# Side-chain recognition between a nanobody and a Nudix hydrolase domain

A surface rich in charged side chains is well solvated, and a binder must compensate for the water it displaces there. This site on a Nudix hydrolase domain-containing protein from Rhodobacterales mixes acidic residues with arginines across a helix, a strand and neighboring loops.

Target sequence: MFEDTPIRPTVRVVIRKGPLVLVQVKSREGGPRYLTLPGGRQEPGESMADCARRECLEEIGVIPVLGDVLHVADVFRTREGGLRQLSEVLFAATVPDSYVPRLGSHPDKRQVATDWVDPAACGADFLPRYDLALIDPDAPVYLGALRCETP

Starting nanobody: DVQLVESGGGLVQPGGSLRLSCAASGFLSSFARAGWFRQAPGKEREFIGGILIKAGYPYYAVSVKGRFTISRDNSKNTLYLQMNSLRPEDTAVYYCAARKYKGSLSARDRGYWGQGTLVTVSS

Predicted starting complex, target first:
């Protein structure tokens, strides 16, 4: 009865510096590295914008200035504990020029770094494969259903 | 073992103000985040807002943003909820909650919860 498993609203941010995008570098001990966009699960009653600001402060130590919604996706993530369904919204965002990538006060437990990456060069490490949209200036707002497996 | 104890509830008229306190038996600074929930009779528990303890950064449900303010005082191990412009629909038992680690205050993970304090907004 998967009707008892709620769809999880999530918000991510796309922060650019030239061709580079700010990512969380994640790794499980003994496992491969993978890249995620900063963000996380929306609290009930919280707006998407407030969620994005809170998650970025907590995870990467900066409150971004949000722009428009860039993308929306259905994300079907396989992980320990089974299949999860996310409704993910990606905002354009900026950080001050003075920002130096760092871990926030309470980063994701698998986050080993925050870094600028070129999605064209290391896109295969993205989970989900948002790199495909990030490198395509004609990518649609709705990206469809994305499947991924986190280690 | 950490205990959370709410206080400051009571009867208040519409448009009034009330400040709730949540005293922690341990160090509040040891938590990643803390916050407030409320439950009106016959309703599910509703998230009101929280605070990232280390950063001191509050965040709110849309229903209360602009009227409620969350703060903390680490030296007194106390979380606060300042409620202004109160309305009859704010009548509920108010609970404080805290989590040691990153994660949603609303998530199914175990957190620390207080016993609640009743707030009644009525003429």
């Amino acid at each position: 009865m998967f009707e008892d498993t709620p769809i999880r609203p999530t918000v991510r941010v796309v922060i650019r510096k030239g061709p580079l995008v700010l990512v969380q570098v994640k790794s499980r001990e003994g496992g491969p590295r993978y890249l995620t966009l900063p963000g996380g699960r929306q609290e009930p009653g919280e707006s998407m914008a407030d969620c994005a600001r809170r998650e970025c402060l907590e995870e990467i130590g900066v409150i971004p200035v949000l722009g428009d919604v860039l993308h929306v996706a259905d994300v079907f993530r396989t992980r320990e504990g089974g299949l999860r369904q996310l409704s993910e919204v990606l905002f354009a965002a900026t950080v001050p020029d003075s920002y130096v990538p760092r871990l926030g006060s309470h980063p994701d437990k698998r986050q080993v770094a925050t870094d600028w990456v070129d999605p064209a060069a290391c896109g295969a490490d993205f989970l989900p494969r948002y790199d495909l949209a990030l490198i395509d200036p004609d990518a649609p707002v709705y990206l469809g259903a994305l499947r991924c497996e986190t280690p | 073992d950490v205990q959370l104890v709410e206080s400051g509830g009571g009867l208040v008229q519409p448009g009034g103000s009330l400040r709730l306190s949540c005293a922690a038996s341990g160090f509040l600074s040891s938590f990643a985040r803390a916050g407030w929930f409320r439950q009106a009779p016959g309703k599910e528990r509703e998230f009101i807002g929280g605070i990232l303890i280390k950063a001191g950064y509050p965040y709110y449900a849309v229903s209360v943003k602009g009227r409620f303010t969350i703060s903390r005082d680490n030296s007194k191990n106390t979380l606060y909820l300042q409620m202004n412009s109160l309305r009859p629909e704010d009548t509920a038992v108010y609970y404080c909650a805290a989590r040691k680690y990153k994660g949603s205050l609303s998530a199914r993970d175990r957190g620390y919860w207080g016993q609640g304090t009743l707030v009644t907004v009525s003429s």

Numbering is sequential along each chain, not by an antibody scheme. All structures and outcomes here are computed, not measured, and real binding may differ. Each round makes one nanobody mutation in the parent sequence, the best design up to that point.

## Round 1: S106->K

S106, in CDR3, hydrogen-bonds to target E43 and rests against target P44. Lysine here is predicted to bind more weakly. The variant cannot be placed reliably, but loss of the hydroxyl is a plausible cause.

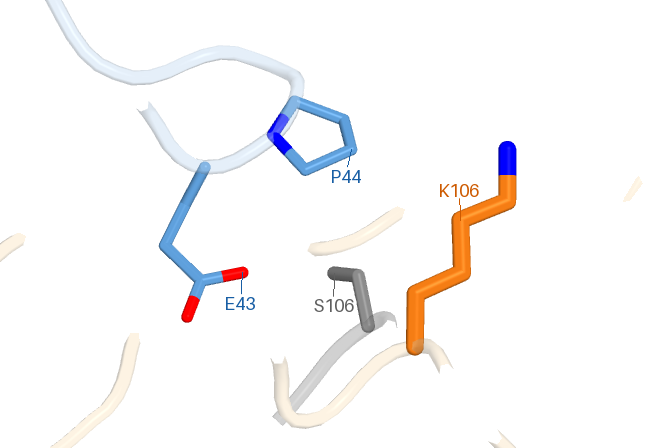
S106->K beside target E43 and P44, with the old side chain gray, the new one orange and target residues blue. The close-ups each come from a single predicted structure, whose polar contacts are dashed; the text counts only contacts that most of the models share.

## Round 2: A107->D

A107, also in CDR3, has no consistent contact with the target. Predicted affinity rises with aspartate, which joins the parent sequence. D107 only grazes target R41, though attraction between their opposite charges may account for the gain.

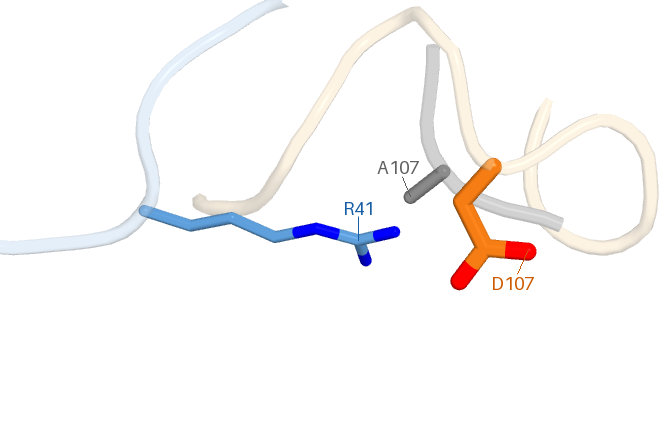
A107->D near target R41.

## Round 3: L105->I

CDR3 residue L105 hydrogen-bonds through its backbone to target E43. Isoleucine comes out behind in the prediction. The bond persists, so the contacts do not explain the loss.

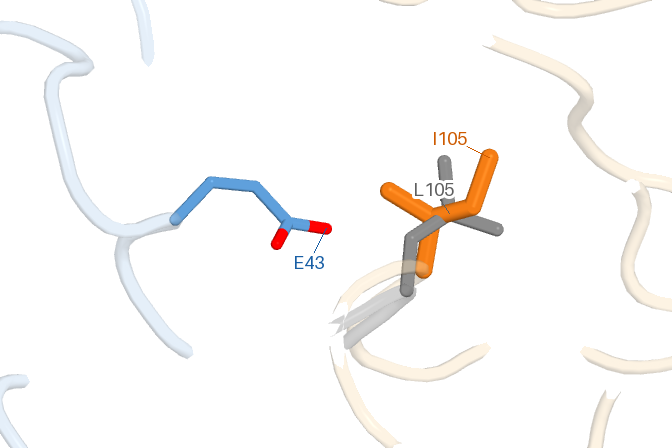
L105->I beside target E43.

## Round 4: S104->R

S104 in CDR3 lies against target R41 and hydrogen-bonds to target E43. Arginine is predicted to stabilize the complex greatly and is carried forward. R104 contacts both residues and hydrogen-bonds to the backbone of target Q42, while binder R33 loses a salt bridge to E43. The new bond and packing apparently outweigh that loss and the nearby positive charge of R41.

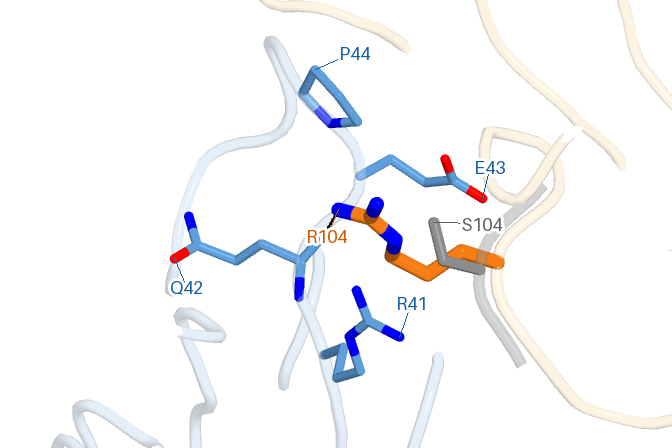
S104->R with target R41, Q42, E43 and P44.

## Round 5: L52->N

L52 in CDR2 sits against R54 and E58 of the target helix. With asparagine, predicted affinity falls sharply. No dependable binding geometry emerges; a shorter, polar group probably covers the aliphatic stems of these charged residues poorly.

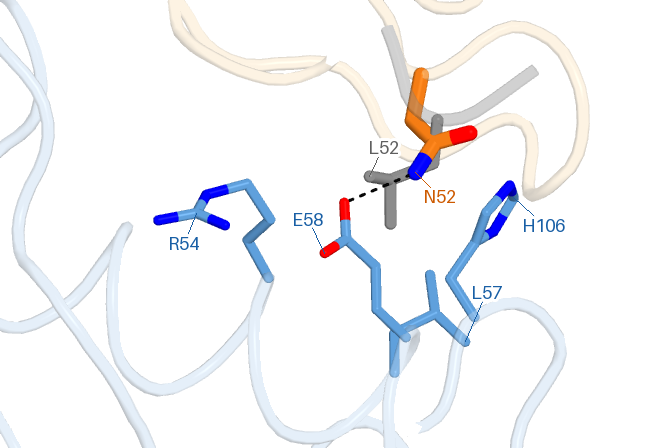
L52->N with target R54, L57, E58 and H106.

## Round 6: S106->T

In the current parent sequence, S106 bonds to target E43 through side chain and backbone, and touches target P44. The threonine variant is predicted to bind much more weakly. All these contacts remain, leaving the cause unclear, although the added methyl group might crowd the loop.

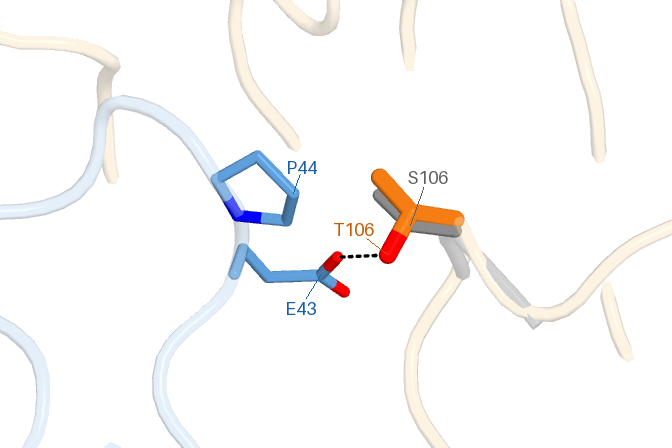
S106->T beside target E43 and P44.

## Round 7: L105->K

Lysine replaces L105, whose backbone bonds to target E43. The mutation is predicted to destabilize the complex severely. Its structure is uncertain, but together with the isoleucine result it suggests that leucine helps to shape CDR3.

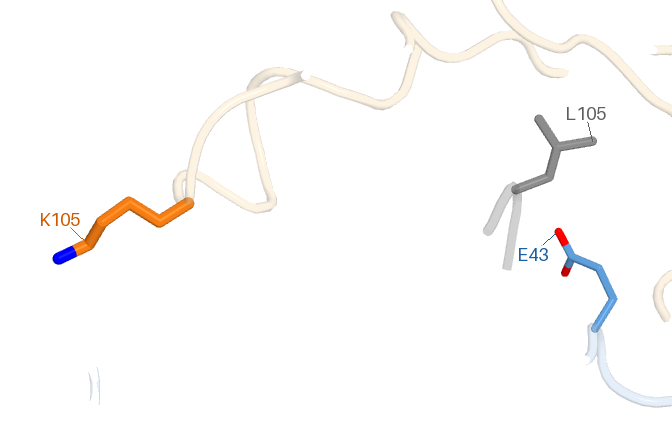
L105->K near target E43, with the variant laid onto the earlier design's pose.

## Round 8: A32->S

A32 in CDR1 touches H106 in a target loop. Serine comes out ahead in the prediction and enters the parent sequence. S32 itself only brushes H106, but binder K54 now settles against that histidine, so the benefit may be indirect.

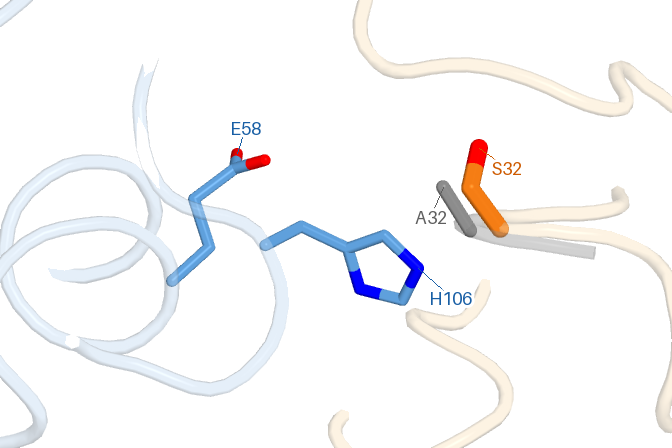
A32->S with target E58 and H106.

## Round 9: R104->S

R104, which contacts target R41 and E43 and bonds to the Q42 backbone, reverts to serine. Predicted affinity drops steeply. Serine touches R41 and bonds to E43 but misses Q42. Binder S106 also loses its backbone bond to E43, and binder K102 its contact with target D108. A new contact between binder V62 and target S47 seems too little to compensate.

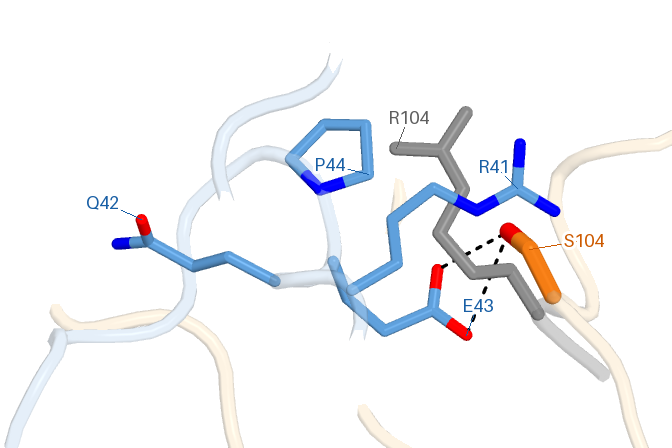
R104->S with target R41, Q42, E43 and P44.

## Round 10: R104->N

Asparagine takes the place of R104 against target R41, Q42 and E43. Predicted affinity is essentially unchanged, and the parent sequence keeps arginine. N104 preserves the packing and the Q42 backbone bond, suggesting that these matter more than positive charge. As with serine, binder V62 gains target S47 and binder K102 loses target D108.

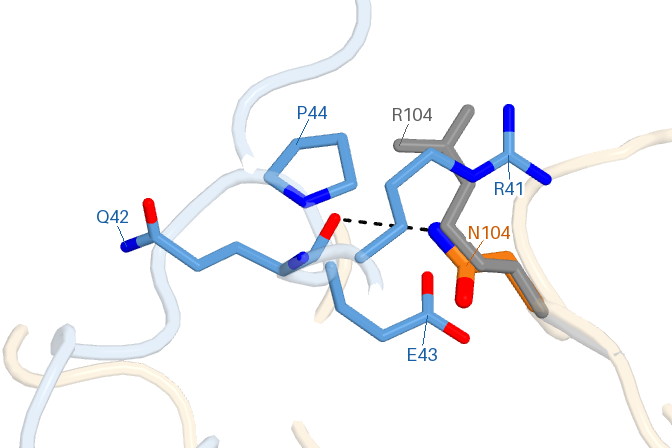
R104->N with target R41, Q42, E43 and P44.

## Round 11: L52->I

L52, lying on target R54 and E58, is exchanged for its isomer. The variant comes out far behind in the prediction. Isoleucine touches the same residues, so the contacts offer no explanation; branching nearer the backbone may fit less well.

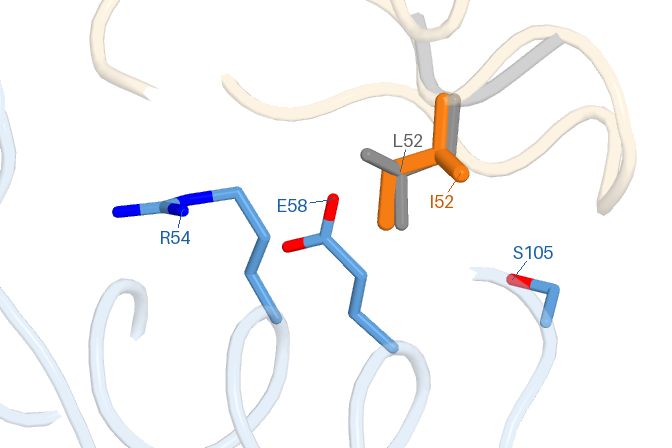
L52->I with target R54, E58 and S105.

## Round 12: R104->K

Lysine replaces R104, the neighbor of target R41, Q42 and E43. Binding is predicted to be much weaker. K104 still lies against R41 and E43 but lacks the Q42 bond, and binder K102 loses target D108. Lysine probably suffers the repulsion from R41 without arginine's compensating hydrogen bond.

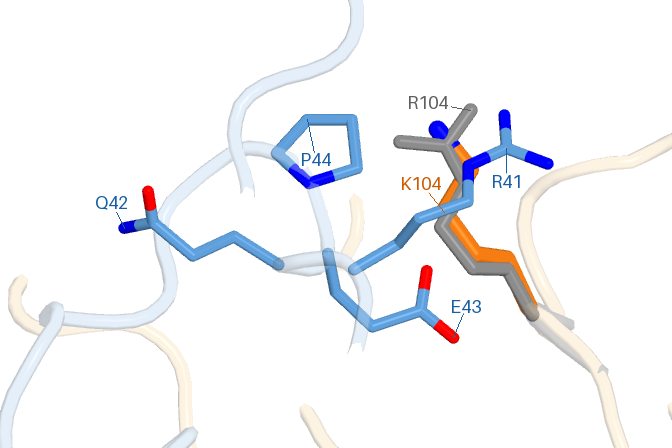
R104->K with target R41, Q42, E43 and P44.

## Round 13: S106->K

S106, bonded to target E43 and touching P44, becomes lysine again, now in a parent sequence carrying S32, R104 and D107. Predicted affinity falls by a wide margin. K106 keeps the P44 contact, joined by binder F47, while binder K102 loses target D108. The missing hydrogen bonds to E43 are the likely cause, despite lysine's complementary charge.

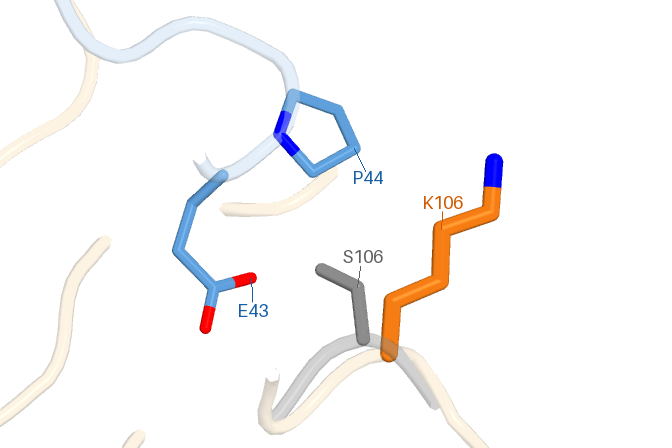
S106->K beside target E43 and P44.

## Round 14: R104->W

Tryptophan is substituted where R104 meets target R41, E43 and the Q42 backbone. It is predicted to destabilize the complex strongly. The modelled arrangement is unreliable, but the rigid indole may be unable to fit while donating a bond to Q42.

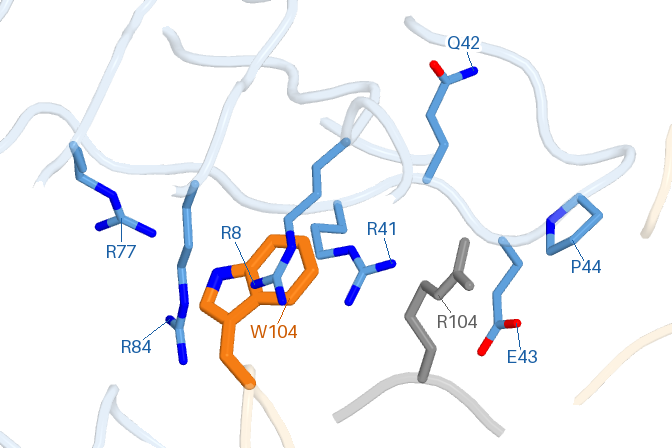
R104->W laid onto the earlier design's pose, with target R8, R41, Q42, E43, P44, R77 and R84.

## Round 15: Y59->F

Y59 in CDR2 leans on target R54. Phenylalanine comes out about level in the prediction, and tyrosine stays. F59 retains the contact, implying that the ring matters more than the hydroxyl. Binder K102 again loses target D108, so that loss alone appears to cost little.

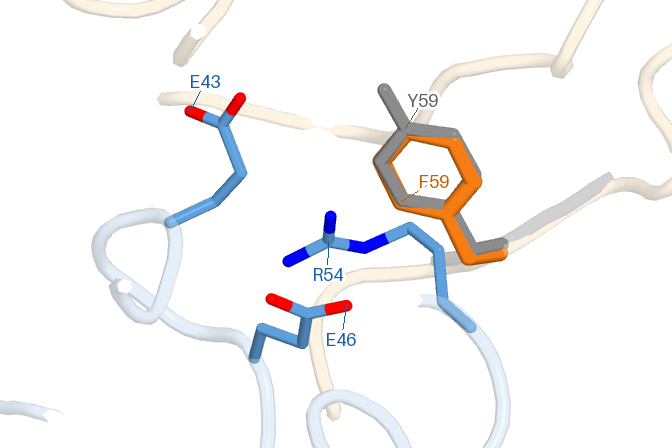
Y59->F with target E43, E46 and R54.

## Round 16: S106->G

Glycine removes the S106 side chain from between binder and target E43 and P44. This variant is predicted to bind far more weakly. G106 scarcely reaches E43, which binder Y59 now contacts. Binder R104 gains target P44 but loses its Q42 bond, and binder K102 loses target D108. Serine may therefore help position its neighbors as well as bonding directly.

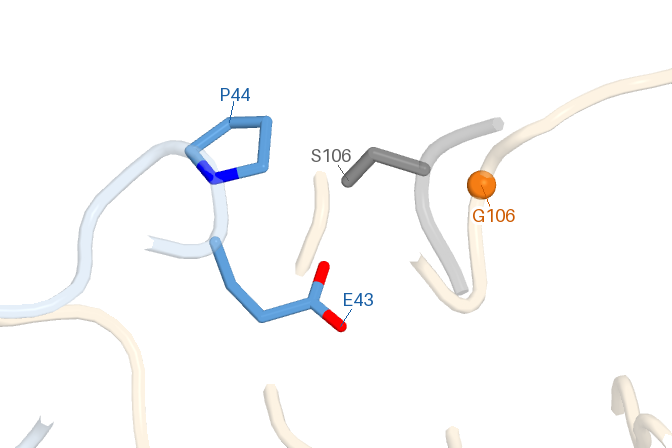
S106->G beside target E43 and P44.

## Round 17: Y57->L

Y57 in CDR2 spans target R54, L57 and I63. Predicted affinity falls with leucine. The new side chain keeps target R54 and L57, and binder A55 gains contact with the latter. Target I63 is no longer reached, which probably explains the decline.

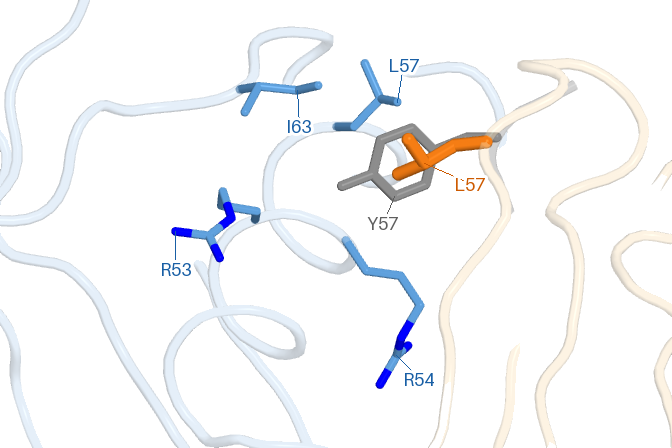
Binder Y57->L with target R53, R54, L57 and I63.

## The combined design: A32->S/S104->R/A107->D

The best design overall carries these three mutations. It is predicted to bind much more tightly than the starting nanobody, and its interface is modelled with confidence.

Final sequence: DVQLVESGGGLVQPGGSLRLSCAASGFLSSFSRAGWFRQAPGKEREFIGGILIKAGYPYYAVSVKGRFTISRDNSKNTLYLQMNSLRPEDTAVYYCAARKYKGRLSDRDRGYWGQGTLVTVSS

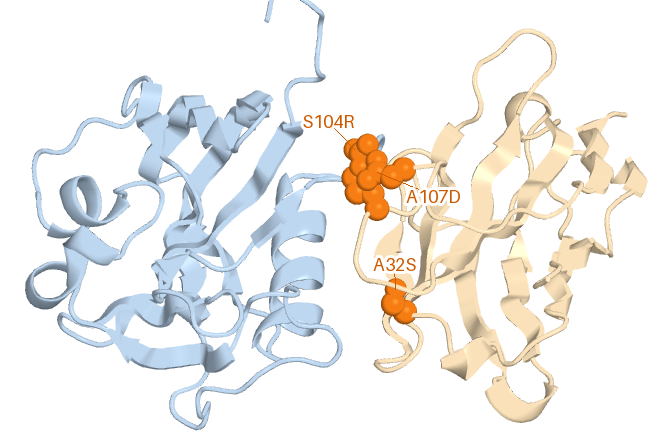
The whole final complex, with the target pale blue, the binder pale orange and side chains that differ from the start as orange spheres.

## What this target asks of a binder

Along target R41 to P44, the predictions favor precisely placed hydrogen bonds from CDR3. Binder position 104 does best with a donor that reaches the Q42 backbone, either arginine or asparagine. Leucine is preferred at 105, and serine at 106, where it engages target E43. Aspartate suits 107, forming a salt bridge with target R41 in the final model.

Against the target helix, the predictions favor nonpolar cover from CDR2: leucine at 52, tyrosine at 57 extending to target I63, and either tyrosine or phenylalanine at 59. Near target H106, serine is preferred to alanine at binder position 32. The model also holds salt bridges that no mutation tests, from binder R33 to target E58, binder K65 to target D50, and binder K102 to target E55, E59 and D108.

Despite the nearby acid, the predictions disfavor lysine at binder positions 104, 105 and 106. They also disfavor serine or tryptophan at 104, glycine at 106 and asparagine at 52. Even conservative beta-branched replacements at 52, 105 and 106 lower predicted affinity while keeping the same partners, which suggests that side-chain shape matters here as well as chemical class.